# Fitting a minibinder to the strands and helices of YfdX

An exposed β-strand offers backbone hydrogen bonds, but a binder can use them only if its side chains also fit the surroundings. On Escherichia coli YfdX, those surroundings mix greasy patches with charged groups that are costly to take out of water. This series of 66-residue minibinders faced both demands. All structures and binding effects here came from a prediction model, not from laboratory tests.

Target sequence: ADNAPVAAQQQTQQVQQTQKTAAAAERISEQGLYAMRDVQVARLALFHGDPEKAKELTNEASALLSDDSTEWAKFAKPGKKTNLNDDQYIVINASVGISESYVATPEKEAAIKIANEKMAKGDKKGAMEELRLAGVGVMENQYLMPLKQTRNALADAQKLLDKKQYYEANLALKGAEDGIIVDSEALFVN

Starting binder: KWKAILIVKTKKGIEVRTKEVEPEDGPLTLTEAWRNFLDMLQEFLEEHKDDEDDEIGFDLIQFIPE

Modelled complex:
């Protein structure tokens, strides 16, 4: 492996930072979130023996994701590809949390106390830096839906519901839910 | 229009704060989401600045469309 010149390494880091900032400006699709909520409730409706409600919700979910007036690329996570050609992951939700690997120690608890004091004073950047240096991970989570793959699963579910094949329809709907992935990164404060 | 939900662990238990978030231009951006998280946490901690026994865990914040 070659050692890159210092200028090239600095340029590469600047490009990565610029791309990260652009990714942070990505938008969250309400249509995607509502569609997956409909899927969840449709499965519940099947469990309770209400296949007509499941059909209604599945149809609504399919319509939300097939809306040709939506510029879906606005919501796409750059650089992520599904298993299907010409598909894209759409951001449908987001959350922030402390890393699941967090284990309290006196050092980390002291850092949290300091970070809380800085945060209360409005020093957001200093607070997050204090946590980072102490090894307390604050993670941003992006929930990604594979758009074409999900559309296909919903179409399959619709066909199965029309045939009154409810067990198979529930499996297709579960497949749509299982397509969601979570992309986690440390929260970056400018 | 979105609802942001902050969940904070304290020594006294779980506290929940909510805030309505209206994006500036169209759908909510991730930058707006993170800014609102930090704002909500700052406001919470300022309210509790005199509660020296509070132990804040950043459990979860989620955004739910209305």
């Amino acid at each position: 492996a070659d050692n890159a010149p210092v200028a090239a390494q600095q340029q590469t880091q600047q490009v990565q930072q610029t791309q990260k900032t652009a990714a942070a400006a990505e938008r969250i699709s309400e249509q995607g979130l509502y569609a997956m909520r409909d899927v969840q409730v449709a499965r519940l409706a099947l469990f309770h023996g209400d296949p007509e409600k499941a059909k209604e919700l599945t149809n609504e979910a399919s319509a939300l994701l097939s809306d040709d007036s939506t510029e879906w690329a606005k919501f796409a996570k750059p650089g992520k590809k599904t298993n299907l050609n010409d598909d894209q992951y759409i951001v449908i939700n987001a959350s922030v949390g402390i890393s699941e690997s967090y284990v309290a120690t006196p050092e980390k608890e002291a850092a949290i106390k300091i970070a809380n004091e800085k945060m209360a004073k409005g020093d957001k950047k200093g607070a997050m830096e204090e946590l980072r240096l102490a090894g307390v991970g604050v993670m941003e989570n992006q929930y990604l839906m594979p758009l074409k793959q999900t559309r296909n699963a919903l179409a399959d579910a619709q066909k199965l519901l029309d045939k009154k094949q409810y067990y198979e329809a529930n499996l297709a709907l579960k497949g749509a839910e299982d397509g969601i992935i979570v992309d986690s990164e440390a929260l970056f404060v400018n | 229009k979105w609802k942001a939900i902050l969940i904070v662990k304290t020594k006294k238990g779980i506290e929940v704060r909510t805030k309505e978030v209206e994006p500036e231009d169209g759908p909510l951006t991730l930058t707006e989401a993170w800014r609102n998280f930090l704002d909500m946490l700052q406001e919470f901690l300022e309210e509790h600045k005199d509660d020296e026994d509070d132990e804040i865990g950043f459990d979860l914040i989620q955004f739910i469309p209305e």

Each mutant was made from, and compared with, the best design so far, called the working design. Substitutions are always in the binder, while three-letter residue names belong to YfdX unless marked as the binder's.

## The helix and its neighboring strand

The first mutant changed leucine 30 to isoleucine, arginine 35 to serine and glycine 57 to lysine. The leucine had rested against Glu26, Ile28 and Gln142, the arginine had no steady partner, and the glycine grazed Ile98. Binding was expected to stay level. Isoleucine kept the same neighbors, and the lysine formed a salt bridge with Glu109, but contacts lost elsewhere may have offset it.

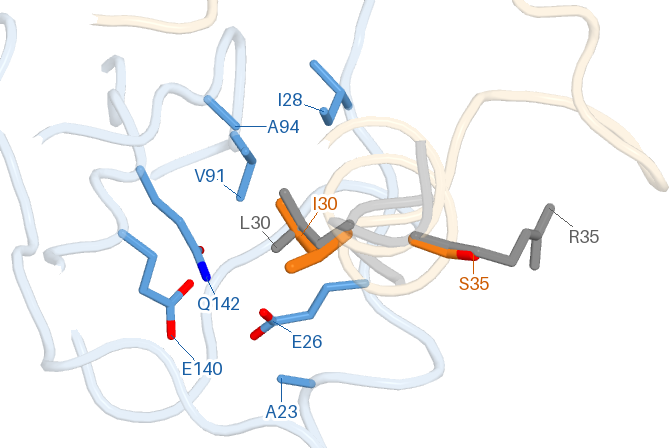
Leucine 30 to isoleucine and arginine 35 to serine, old side chains gray and new orange, with target residues including Glu26, Ile28 and Gln142 in blue. Dashes in these pictures mark polar contacts in a single prediction; some don't hold up in repeat predictions, and the text doesn't count them.

Changing aspartate 39 to serine replaced the salt-bridge partner of Lys124. This mutant was predicted to bind as favorably as the working design. The binder shifted and the serine brushed Asn116, suggesting that the bridge was dispensable.

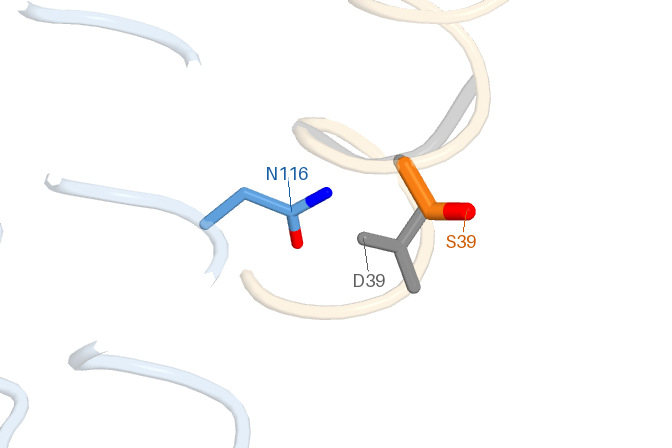
Aspartate 39 to serine near Asn116, with the old binder laid onto the new pose.

Next came leucine 30 to isoleucine, glutamine 42 to arginine and phenylalanine 63 to valine. The leucine lay by Ile28, the glutamine hydrogen-bonded to Lys124, and the phenylalanine skimmed Leu33, Asn93 and Ala94. Predicted binding was the same. In a shifted pose, the arginine bonded to Asn116, perhaps an even trade.

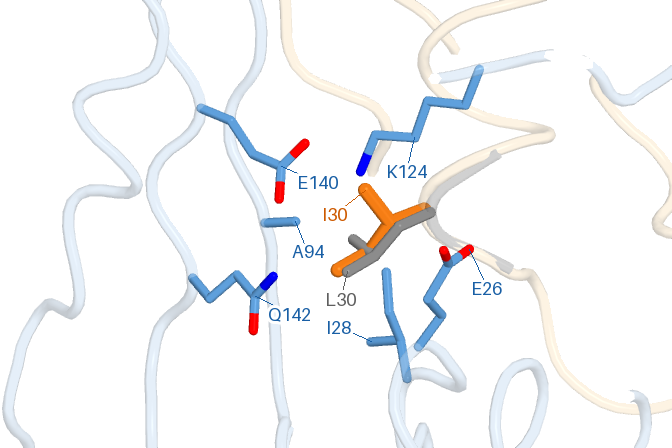
Leucine 30 to isoleucine near Glu26, Ile28 and Glu140, with the old binder overlaid on the new pose.

Another mutant combined arginine 35 to serine, aspartate 39 to serine and leucine 60 to glutamate. The arginine had been free, the aspartate paired with Lys124, and the leucine lightly touched Ser95 and Val96. Together the substitutions boosted predicted binding, and this became the working design. The binder shifted, its Ser39 hydrogen-bonding to Asn116 and its Glu60 to Ser95, while its Trp34 gained Met119, Met128 and Val138 as neighbors. Better burial of that ring may have helped, though no single substitution could be credited.

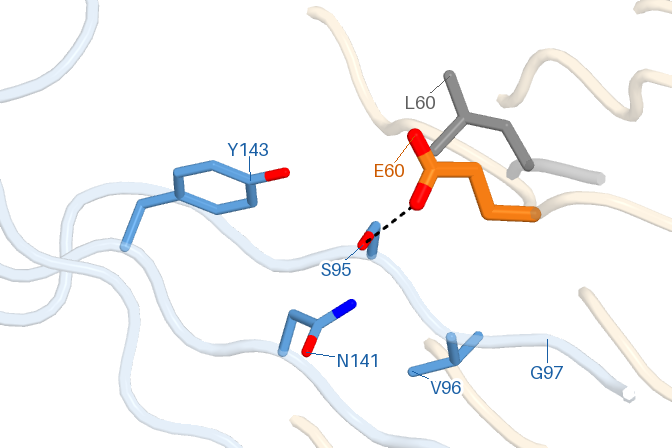
Leucine 60 to glutamate near Ser95 and Val96, with the old binder overlaid on the new pose.

Leucine 30 to isoleucine and phenylalanine 63 to valine returned alongside phenylalanine 37 to leucine. The first two positions had kept their earlier neighbors, and binder Phe37 covered Val96, Gly97 and Ile98. Binding was expected to match the working design. The new leucine lost Ile98 and the isoleucine lacked the backbone bond to Glu26, but fresh contacts with Gln19 and Ala23 may have compensated.

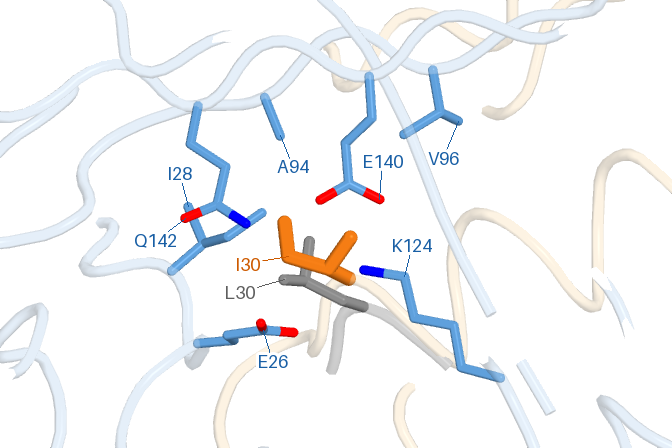
Leucine 30 to isoleucine among Glu26, Ile28 and Glu140.

## The strand edge and the loops

Aspartate 54 to leucine, phenylalanine 58 to tyrosine and aspartate 59 to alanine came together. Binder Asp54 had no steady contact, its Phe58 leaned on Ile98 and Tyr102, and its Asp59 grazed Gly97 and Ile98. The mutant was predicted to bind more favorably and was carried forward. The alanine paired backbone to backbone with Ile98, the leucine reached Ala104, and the tyrosine made only faint contact. Shedding aspartate, a poor strand former, plausibly helped the strands pair.

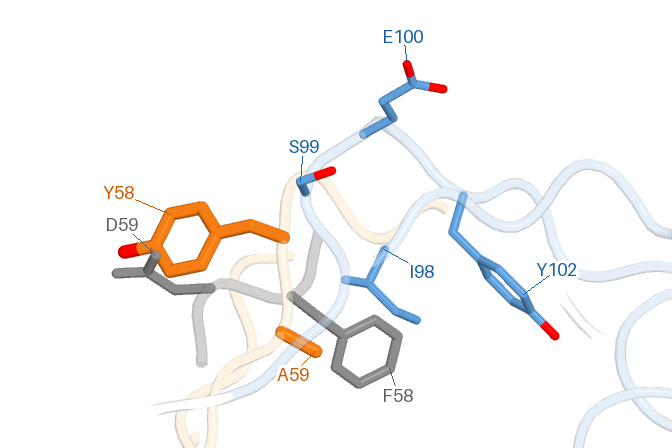
Aspartate 59 to alanine and phenylalanine 58 to tyrosine beside Ile98 and Tyr102.

Alanine 59 to tyrosine then altered that partner of Ile98 alone. Predicted binding was weaker. The backbone bond survived and the ring lay against Gly97 and Ile98, so the local contacts did not explain the loss, although bulk may have been awkward here.

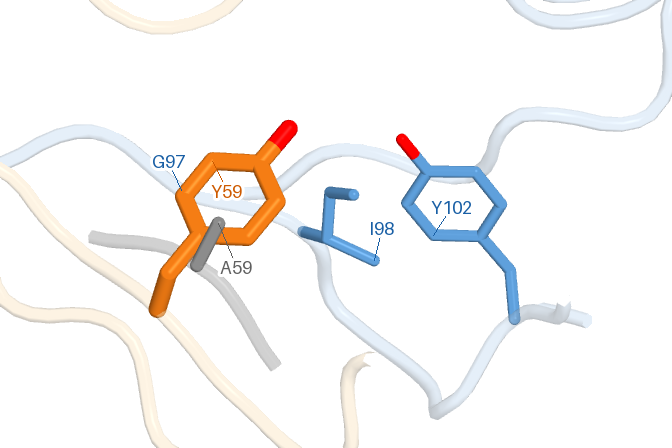
Alanine 59 to tyrosine beside Gly97, Ile98 and Tyr102.

In the loops, aspartate 25 to tryptophan joined isoleucine 56 to lysine and glutamate 66 to phenylalanine. The acids had brushed Arg27 and Tyr34 respectively, while the isoleucine met Tyr102 through both backbone and side chain. The set reduced computed binding. The tryptophan found no steady partner, the phenylalanine's backbone bonded to Tyr34, and the lysine kept only the backbone bond. Lost hydrophobic contact with Tyr102 was one possible cause.

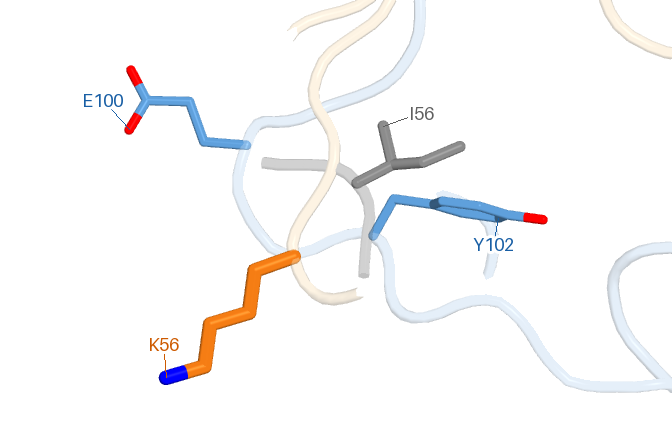
Isoleucine 56 to lysine near Glu100 and Tyr102.

Leucine 28 to phenylalanine, serine 35 to lysine and glutamate 60 to lysine replaced residues touching Ile28, Met119 and Ser95, respectively. Binding was expected to hold steady. The phenylalanine retained a backbone bond to Ile28, which may have mattered more than the side chain. Binder Lys35 met Ala120, and its Lys60 only skimmed the target strand.

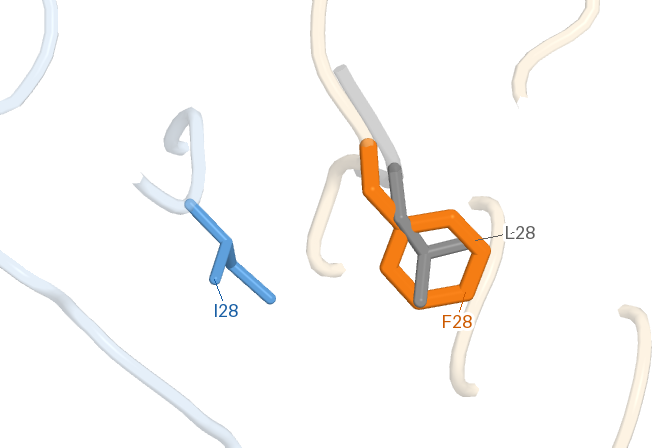
Leucine 28 to phenylalanine beside target Ile28.

## The start of the helix and the end of the strand

The next mutant carried leucine 30 to isoleucine, threonine 31 to leucine and isoleucine 61 to leucine. The old leucine had touched Glu26 and Gln142, the threonine Met119, and the isoleucine Val96. This mutant was predicted to bind more favorably and became the working design. Binder Leu31 spread across Met119, Gly122 and Lys124, its Ile30 reached Ile28 and Glu140, and its Leu61 kept a backbone bond to Val96. The three may have improved the fit jointly.

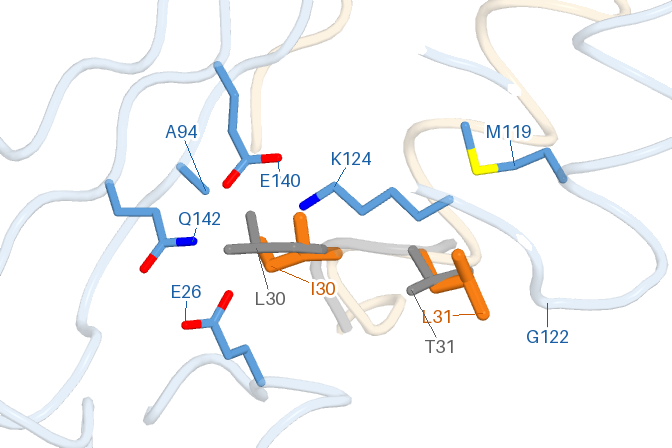
Leucine 30 to isoleucine and threonine 31 to leucine, with Glu26, Met119, Gly122 and Lys124.

Leucine 31 to lysine came with phenylalanine 63 to isoleucine and glutamate 66 to alanine. The leucine had covered the Met119 patch, the phenylalanine now contacted Ile28, Glu30, Leu33 and Asn93, and the glutamate grazed Tyr34 and Arg37. Predicted binding was unchanged. The lysine kept only Lys124, the isoleucine's backbone bonded to Asn93, and the alanine brushed Tyr34. The lost packing was apparently dispensable or offset elsewhere.

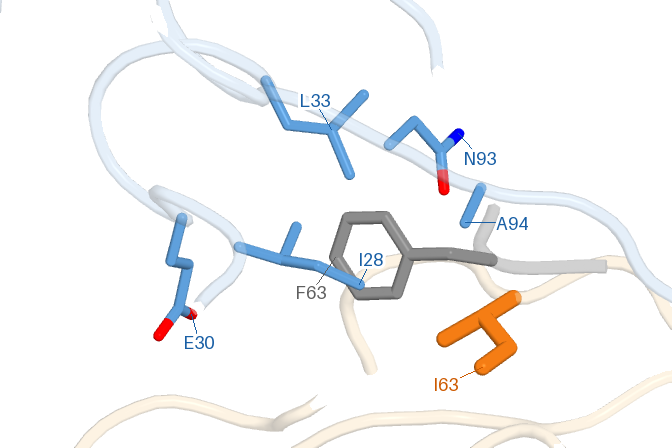
Phenylalanine 63 to isoleucine near Ile28, Leu33 and Asn93.

Tryptophan 34 to phenylalanine was combined with isoleucine 56 to serine and leucine 61 to valine. The tryptophan had nestled among Val96, Met119, Met128, Val138 and Met139 and hydrogen-bonded to Glu140, while the other two paired with Tyr102 and Val96. These substitutions sharply reduced predicted binding. Phenylalanine stayed in the pocket but lacked the ring NH needed to bond with Glu140. Serine lost its hold on Tyr102, whereas valine stayed paired with Val96. Either loss, or both, could have driven the drop.

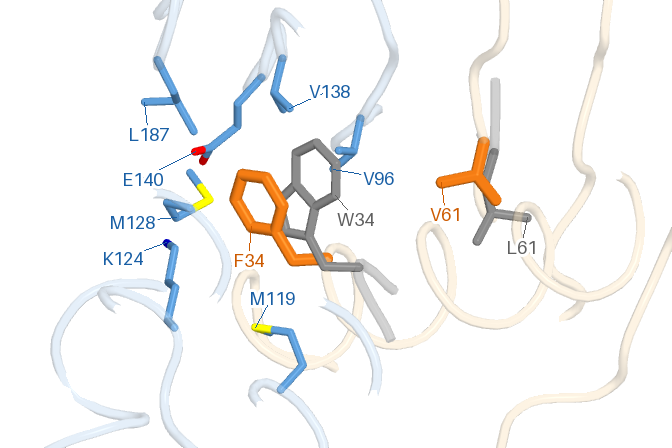
Tryptophan 34 to phenylalanine and leucine 61 to valine, with Val96, Met128, Val138 and Glu140.

Isoleucine 30 to leucine, glutamate 60 to glutamine and glutamine 62 to lysine replaced residues hydrogen-bonded to Glu26, Ser95, and both Asn93 and Ala94, respectively. Binding was expected to stay level. The first two kept their bonds, while the lysine merely rested on Ser95. Neither the charge at binder position 60 nor the bonds at 62 seemed essential.

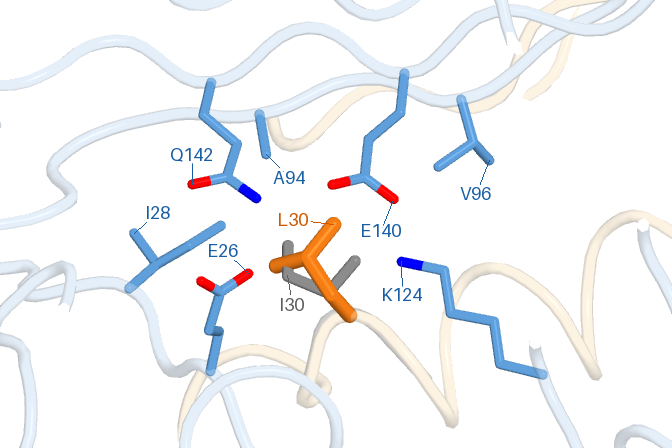
Isoleucine 30 to leucine near Glu26, Ala94 and Glu140.

Leucine 31 to alanine, glutamine 42 to arginine and glutamate 60 to lysine altered contacts with the Met119 patch, Asn116 and Ser95, respectively. The modelled mutant bound as favorably as the working design. The alanine's backbone bonded to Glu26, while the arginine touched Lys113 and the lysine Ser95, both without hydrogen bonds. This again suggested that binder position 31 did not need leucine.

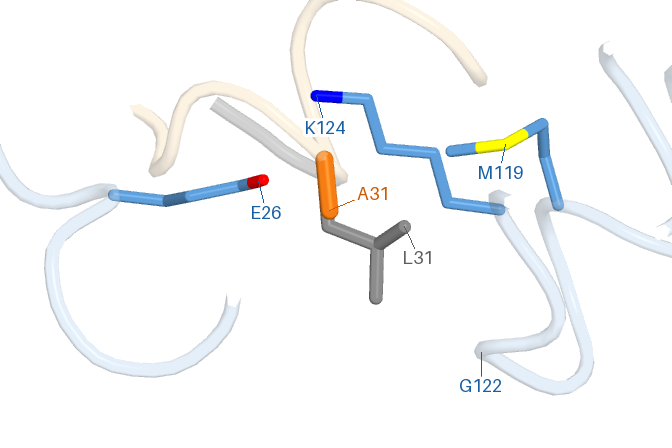
Leucine 31 to alanine, with Glu26, Met119, Gly122 and Lys124.

Glutamate 66 to alanine, made alone, trimmed the terminal residue that had grazed Tyr34 and Arg37. Predicted binding was slightly stronger, and the substitution was kept. The alanine hardly met Tyr34, and binder Trp2 traded Ala94 for Glu30 and Leu33. These contacts gave no clear reason for the small gain.

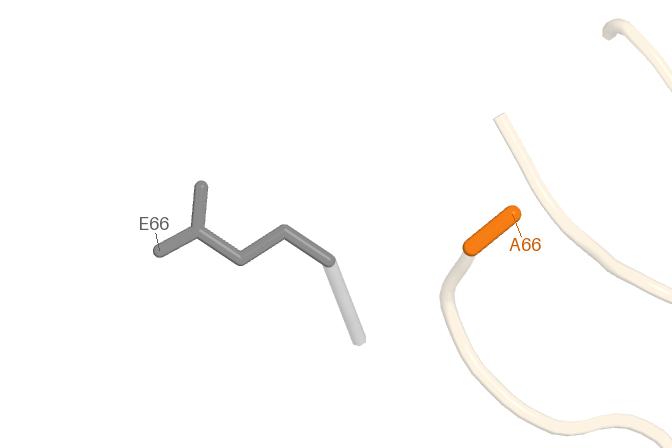
Glutamate 66 to alanine, with the old binder overlaid on the new pose and no target residue close enough to draw.

## What YfdX asks of a binder

That mutant was the best overall, with predicted binding far better than the start's.

Final binder: KWKAILIVKTKKGIEVRTKEVEPEDGPLTILEAWSNFLSMLQEFLEEHKDDEDLEIGYAELQFIPA

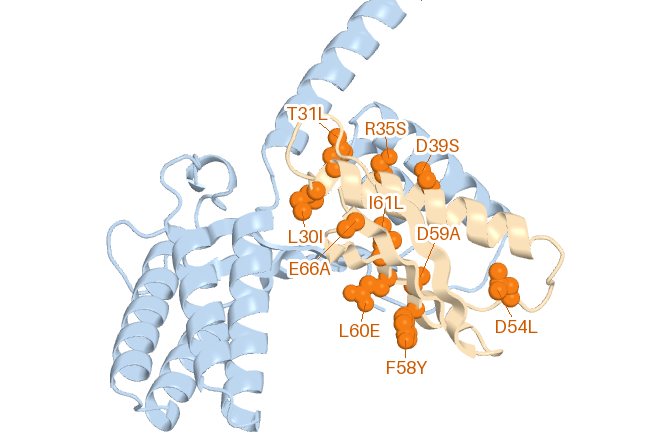
The whole final complex, with YfdX pale blue, the binder pale orange and side chains that differ from the start as orange spheres.

The predictions favored a binder held by backbone hydrogen bonds, from its positions 28 and 30 to Ile28 and Glu26, and from 56, 59 and 61 to Tyr102, Ile98 and Val96. They favored tryptophan at binder position 34, filling a methionine- and valine-lined pocket while bonding to Glu140, and hydrophobic isoleucine at 56, although neither was changed alone. Small alanine suited 59, and leucine or isoleucine served at 30. Polar side chains at 39, 42 and 60 met Asn116 and Ser95, but 42 and 60 tolerated replacement, as did 31 and 63.

The same predictions argued against a bulky ring at 59 and, less directly, against polar residues at 56 or a smaller ring without a hydrogen-bond donor at 34. Mutants that added salt bridges showed no predicted advantage.